# Designing a Minibinder for NEURL4

This site on human Neuralized-like protein 4 (NEURL4) mixes nonpolar side chains with charged and polar groups across strands and loops. A binder faces the problem of covering the greasy parts without leaving buried polar groups unpaired. All structures and binding outcomes here come from computation, not measurement.

Target sequence: TLEFLENHGKNILLSNGNRTATRVASYNQGIVVINQPLVPQLLVQVRIDFLNRQWTSSLVLGVITCAPERLNFPASACALKRAAWLLRGRGVFHNGLKICEKFGPNLDTCPEGTILGLRLDSSGGLHLHVNGVDQGVAVPDVPQPCHALVDLYGQCEQVTIVNP

Starting 80-residue binder: SKYRVTIEVEGDPEALKRVALLIRWIAEKLGLKVEIEVKDGKLRITIEGLSEELAKELAEYLKLLAEDWGLKVEVKIEES

Predicted structure:
């Protein structure tokens, strides 16, 4: 069963059997990680439940390739300098470097109800899905094992894992 | 002015292959010219046409990437 790990950002409250994450303070400290590593057969899906439009930036989505259970999370995912492949706005980032300027839709404009998905293909390419539609390969070869990460940043105050 | 980053890496052949593929991907996405050659078991990657700021960022990124993957690495930045 997919759940968010108990090791998470300090402003996160887990509920709904650890399938819902809520950022209950501030605009940051909202990193959550999904408990099972990605495998080619697994499409991890989260729904954006609540947004606070007072902020201009929204969630960050991606993967980490180090063991997540004892990791010390920074205040935001974009401060990760190791083992992180991230989607922010329209950019793709790896270990702090923007490696692609424009990929997929702008995550900062996704409305409440949007379902965002991550999966690996057979070559280790990381795919983003938006409302069931594959956006293509964001990253060509992600080392395994890796875990899906969501940073409930800025606008994004709640997400829920919607896998069956 | 334009800058060039040269990186030489050596180590596990599978890790070298992965580095080369990733760098070609990045260069394509950023519109950068890249040359990659294998010589004496080392991978030599040259990226040209860089601003000074991007050259510094890319050099640091490539060094850390190679080290994280267990590769021996040497990085050089030159004005070209």
């Amino acid at each position: 069963t997919l759940e968010f790990l108990e090791n998470h950002g300090k402003n996160i409250l887990l509920s709904n059997g650890n399938r819902t994450a809520t950022r209950v303070a501030s605009y940051n400290q909202g990193i959550v990680v999904i408990n099972q590593p990605l495998v080619p057969q697994l499409l991890v899906q989260v729904r954006i439940d609540f947004l606070n439009r007072q902020w201009t930036s929204s969630l960050v989505l991606g993967v980490i390739t180090c063991a997540p259970e004892r990791l010390n999370f920074p205040a935001s995912a974009c401060a990760l300098k190791r083992a992180a492949w991230l989607l922010r706005g329209r950019g793709v980032f790896h270990n702090g470097l923007k490696i692609c300027e424009k990929f997929g839709p702008n995550l900062d404009t996704c409305p409440e109800g949007t379902i965002l998905g991550l999966r690996l293909d057979s070559s280790g390419g990381l795919h983003l899905h938006v409302n069931g539609v594959d956006q293509g390969v964001a990253v060509p070869d992600v080392p395994q094992p890796c875990h899906a990460l969501v940073d409930l940043y800025g606008q994004c105050e709640q997400v829920t894992i919607v896998n069956p | 002015s334009k800058y060039r980053v040269t990186i030489e890496v050596e180590g596990d052949p599978e890790a070298l292959k992965r580095v080369a593929l990733l760098i070609r991907w990045i260069a394509e996405k950023l519109g950068l010219k890249v040359e990659i050659e294998v010589k004496d078991g080392k991978l030599r990657i040259t990226i040209e046409g860089l601003s000074e700021e991007l050259a510094k960022e890319l050099a640091e990124y490539l060094k850390l990437l190679a080290e994280d993957w267990g590769l021996k690495v040497e990085v050089k930045i030159e004005e070209s």

Each mutant is made from, and compared with, the working design, meaning the best so far. All substitutions are in the binder.

## The middle of helix 1 and its surroundings

Problem: What does L22→M/L54→F, in helices 1 and 2, do?

Solution: Predicted affinity is essentially unchanged, and the starting design stays. M22 keeps leucine's contact with target W85 and adds target P140 and D141, while F54 newly reaches target L97. Lost packing at binder R18 and K29 may offset these additions.

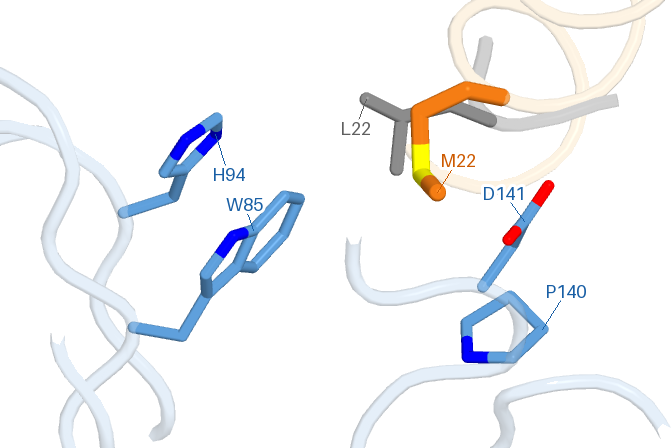
L22→M beside target W85, H94, P140 and D141, with the old side chain gray, the new one orange and target residues blue. Each close-up shows one of several predicted models, with close polar atoms joined by dashes; only those that persist from model to model count as bonds in the text.

Problem: How does L22→W fare?

Solution: It outperforms in silico and becomes the working design. Position 22 trades target W85 for target H94, I99, V139 and P140. The broad indole ring plausibly helps by spanning strand and loop residues.

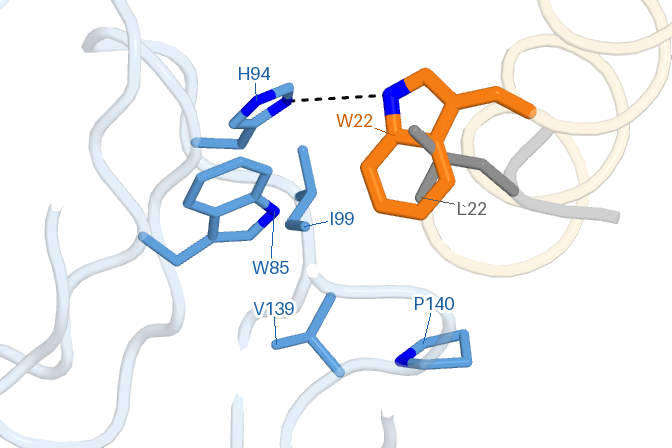
L22→W with target W85, H94, I99, V139 and P140.

Problem: What follows from E14→R/W22→M, both in helix 1?

Solution: Predicted affinity decreases, so W22 stays. Methionine keeps target P140 but exchanges target H94, I99 and V139 for W85 and D141, and binder D68 loses its salt bridge to target R82. Position 14 makes no steady contact with either side chain, though its charge reversal could still contribute.

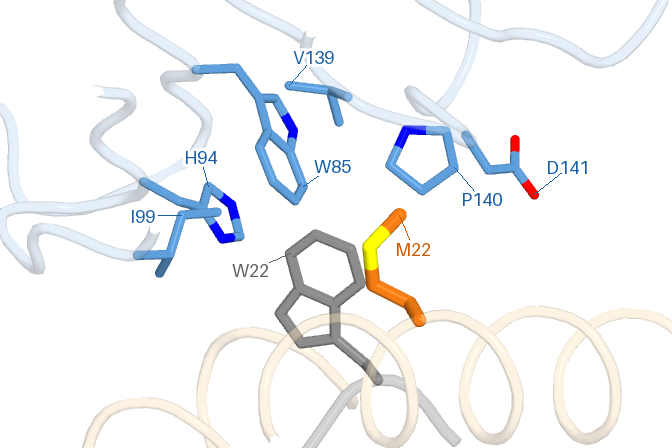
W22→M with target W85, H94, I99, V139, P140 and D141.

Problem: What is the effect of W22→A/K29→F in helix 1?

Solution: The result is a large predicted loss, and the mutant is dropped. W22 had packed broadly and K29 had only grazed target I99; now the binder cannot be placed reliably. Shrinking an indole to a methyl group is a plausible cause, but the two substitutions are not separated.

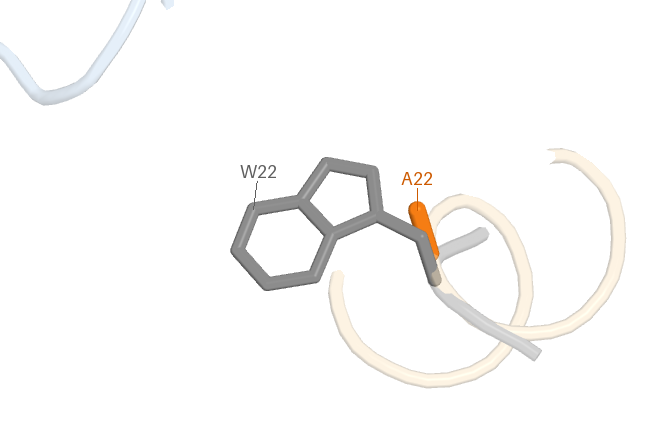
W22→A, with the old binder laid onto the new pose and no target residue near enough to draw.

Problem: How does R18→Y/W22→L, also in helix 1, compare?

Solution: It slightly underperforms in silico and is not kept. Y18 preserves arginine's hydrogen bond to the backbone of target D141 and packs against target D141 and P143. L22, however, contacts only target W85, and binder W25 leaves target I99, which may outweigh the new packing.

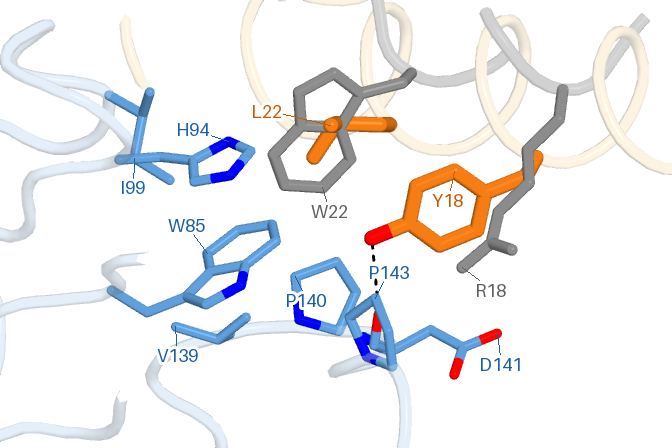
R18→Y/W22→L with target W85, H94, I99, V139, P140, D141 and P143.

## Helix 2 alongside helix 1

Problem: What happens with W22→M/L65→F, one substitution in each helix?

Solution: This mutant is expected to be a stronger binder and becomes the working design. F65 rests against target H94, which leucine had only brushed. M22 again shifts to target W85, P140 and D141, while binder W25, K29 and W69 gain packing. Since W22→M accompanied a predicted loss when paired with E14→R, the phenyl ring is the likelier source of the gain, though it is not tested alone.

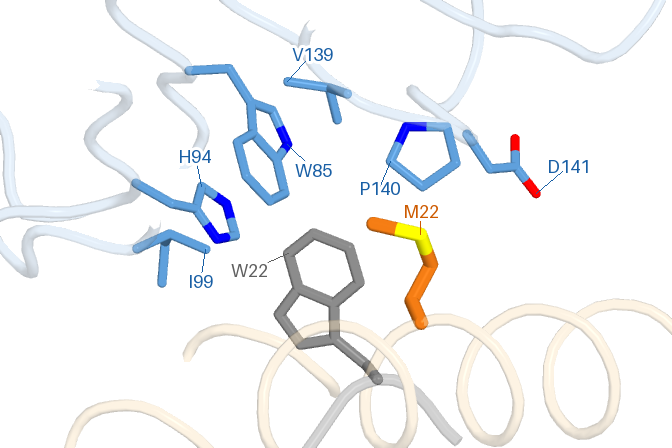
W22→M among target W85, H94, I99, V139, P140 and D141.

Problem: What does F65→L/D68→E do in helix 2?

Solution: Predicted affinity decreases sharply, and neither substitution is kept. L65 meets target W85 instead of H94. E68 retains the backbone hydrogen bond to target A83 and adds bonds to target H94 and N95, but loses the salt bridge to target R82. Binder Y61 also loses its hydrogen bond to target H94. The longer acid may disturb a polar network that fits aspartate.

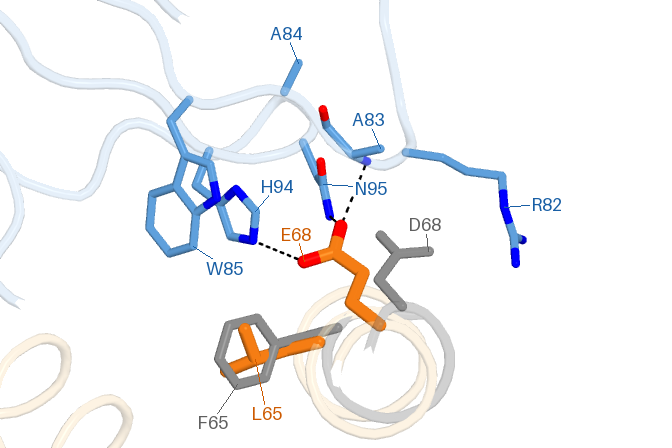
F65→L/D68→E with target R82, A83, A84, W85, H94 and N95.

Problem: How does L58→M/F65→L, in the same helix, fare?

Solution: It is expected to be a weaker binder, so the working design stands. M58 gains only a glancing contact with target L97, L65 scarcely reaches target H94, and binder W25 loses target W85. This again suggests that the ring at 65 is useful.

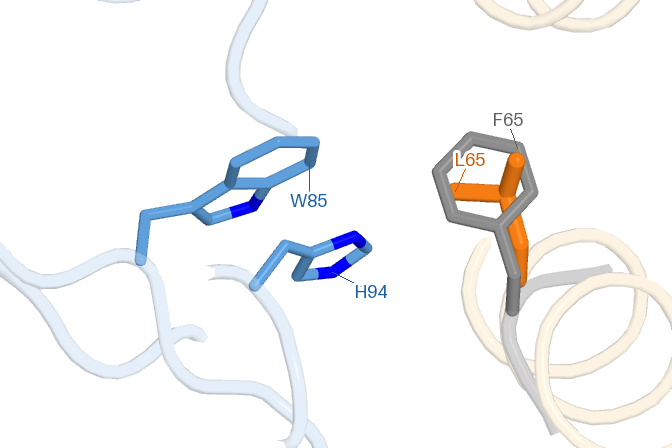
F65→L with target W85 and H94.

Problem: What is the effect of W69→Q in helix 2?

Solution: It underperforms by a wide margin in silico and is discarded. W69 had lain against target P143, and with glutamine no dependable binding arrangement emerges. Aromatic faces pack well on proline rings, a role that a smaller, polar amide probably cannot fill.

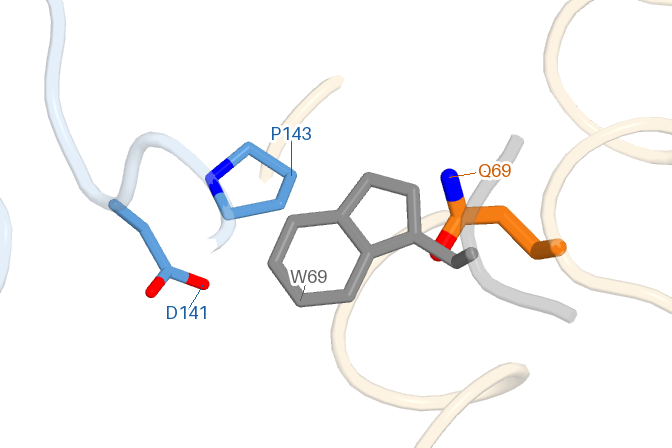
W69→Q with target D141 and P143.

Problem: What follows from M22→L/L58→M, across both helices?

Solution: Predicted affinity increases, making this the working design. L22 holds target P140 and D141 but releases target W85. M58 grazes target L97, where leucine had no steady contact, and binder D68 gains a hydrogen bond to target N95. These small shifts do not clearly explain the gain, and neither substitution can be credited alone.

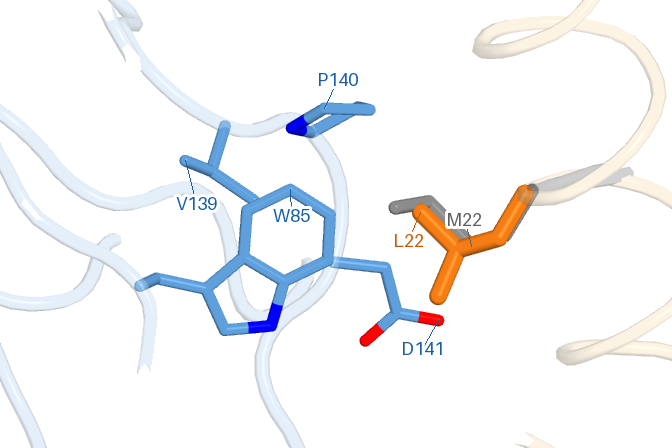
M22→L with target W85, V139, P140 and D141.

## The target's strands and positions away from the interface

Problem: How does L30→M/I47→L, in helix 1 and strand 3, compare?

Solution: It brings a predicted loss and is set aside. M30 packs against target L97 and I99, which leucine only skimmed, while position 47 has no steady target contact. Meanwhile, binder E67 loses its salt bridge to target R82, and binder D68 loses packing on target R82 and A83. Closer contact at the strands may come at this loop's expense.

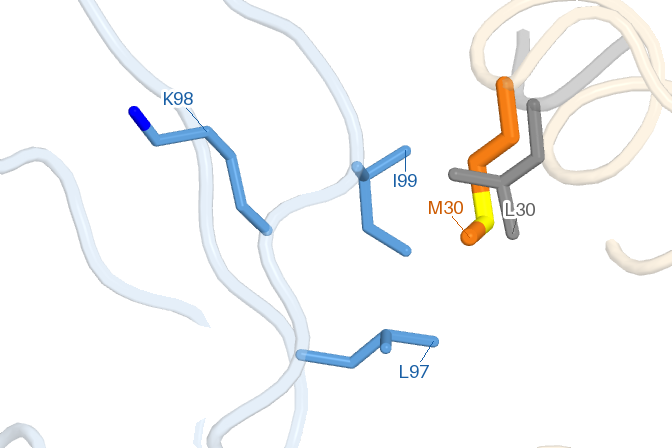
L30→M with target L97, K98 and I99.

Problem: What happens with K2→E/L30→M, in a loop and helix 1?

Solution: This mutant also underperforms in silico and is not kept. Position 2 has no steady target contact before or after. M30 again settles against target L97 and I99, while binder W25, K29 and D68 lose packing. The shared L30→M is the natural suspect in both losses, although it is never isolated.

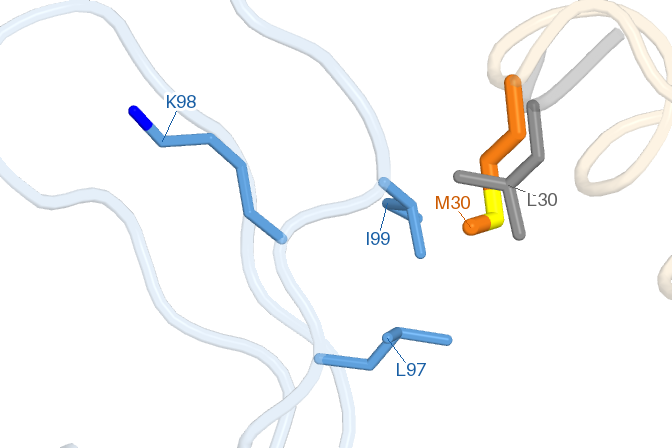
L30→M beside target L97, K98 and I99.

Problem: What does I47→L in strand 3 do alone?

Solution: Predicted affinity holds about level, and the working design stays. Neither side chain steadily touches the target. Binder L22 and I26 lose some packing, and binder E67 loses its salt bridge to target R82, suggesting that this bridge is dispensable. The result also points to L30→M as the costlier half of L30→M/I47→L.

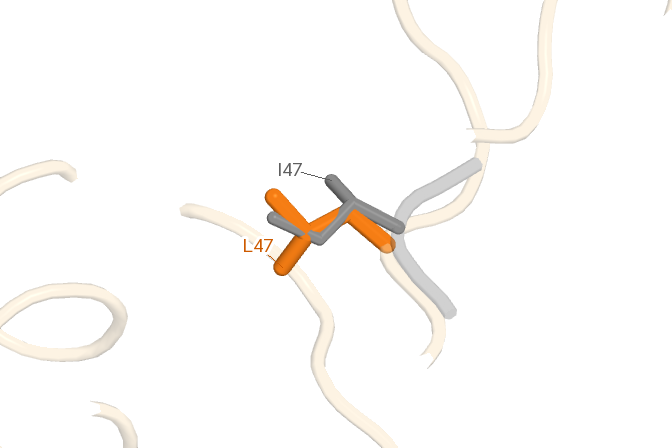
I47→L, with no target residue near enough to draw.

Problem: How does Y61→L in helix 2 fare?

Solution: It is expected to be a far weaker binder and is dropped. Y61 had hydrogen-bonded to target H94 and packed against target H94, N95 and L97; the mutant has no trustworthy modelled position. Leucine lacks both the ring and the hydroxyl, and either could matter.

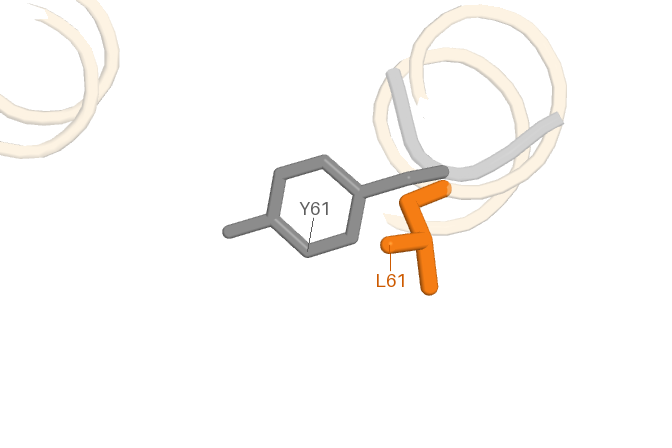
Y61→L, with the old binder laid onto the new pose and no target residue near enough to draw.

## The whole interface

The best design comes from the M22→L/L58→M mutant. With position 22 back to leucine, it differs from the start only by L58→M/L65→F, yet shows a large predicted gain and a confidently modelled interface.

Final sequence: SKYRVTIEVEGDPEALKRVALLIRWIAEKLGLKVEIEVKDGKLRITIEGLSEELAKEMAEYLKLFAEDWGLKVEVKIEES

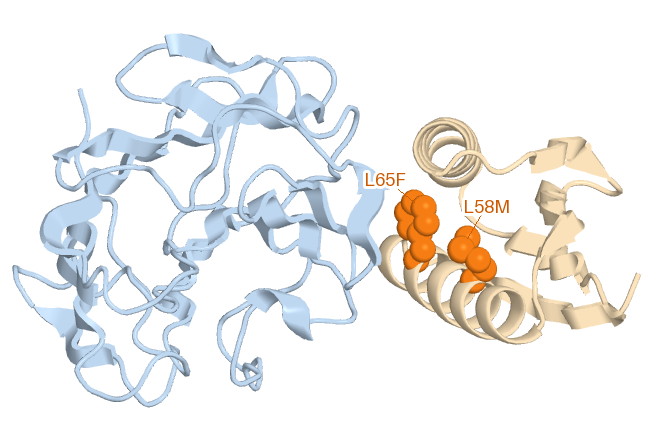
The final complex, with the target pale blue, the binder pale orange and side chains that differ from the start as orange spheres.

The predictions favor an aromatic face on helix 2: Y61 against target H94, N95 and L97, W69 against target P143 and, on less direct evidence, F65 against target H94. Beside them, the short acid D68 links target R82, A83 and N95, while M58 sits at the edge of the interface.

On helix 1, they favor a sizeable hydrophobic residue at 22, with leucine, methionine or tryptophan serving according to context. Binder W25 and I26 cover target W85 and I99, and binder R18 pairs with target D141.

The clearest things to avoid are leucine at 61 and glutamine at 69. Alanine at 22, phenylalanine at 29, methionine at 30 and glutamate at 68 are also suspect, though each appears only in paired substitutions.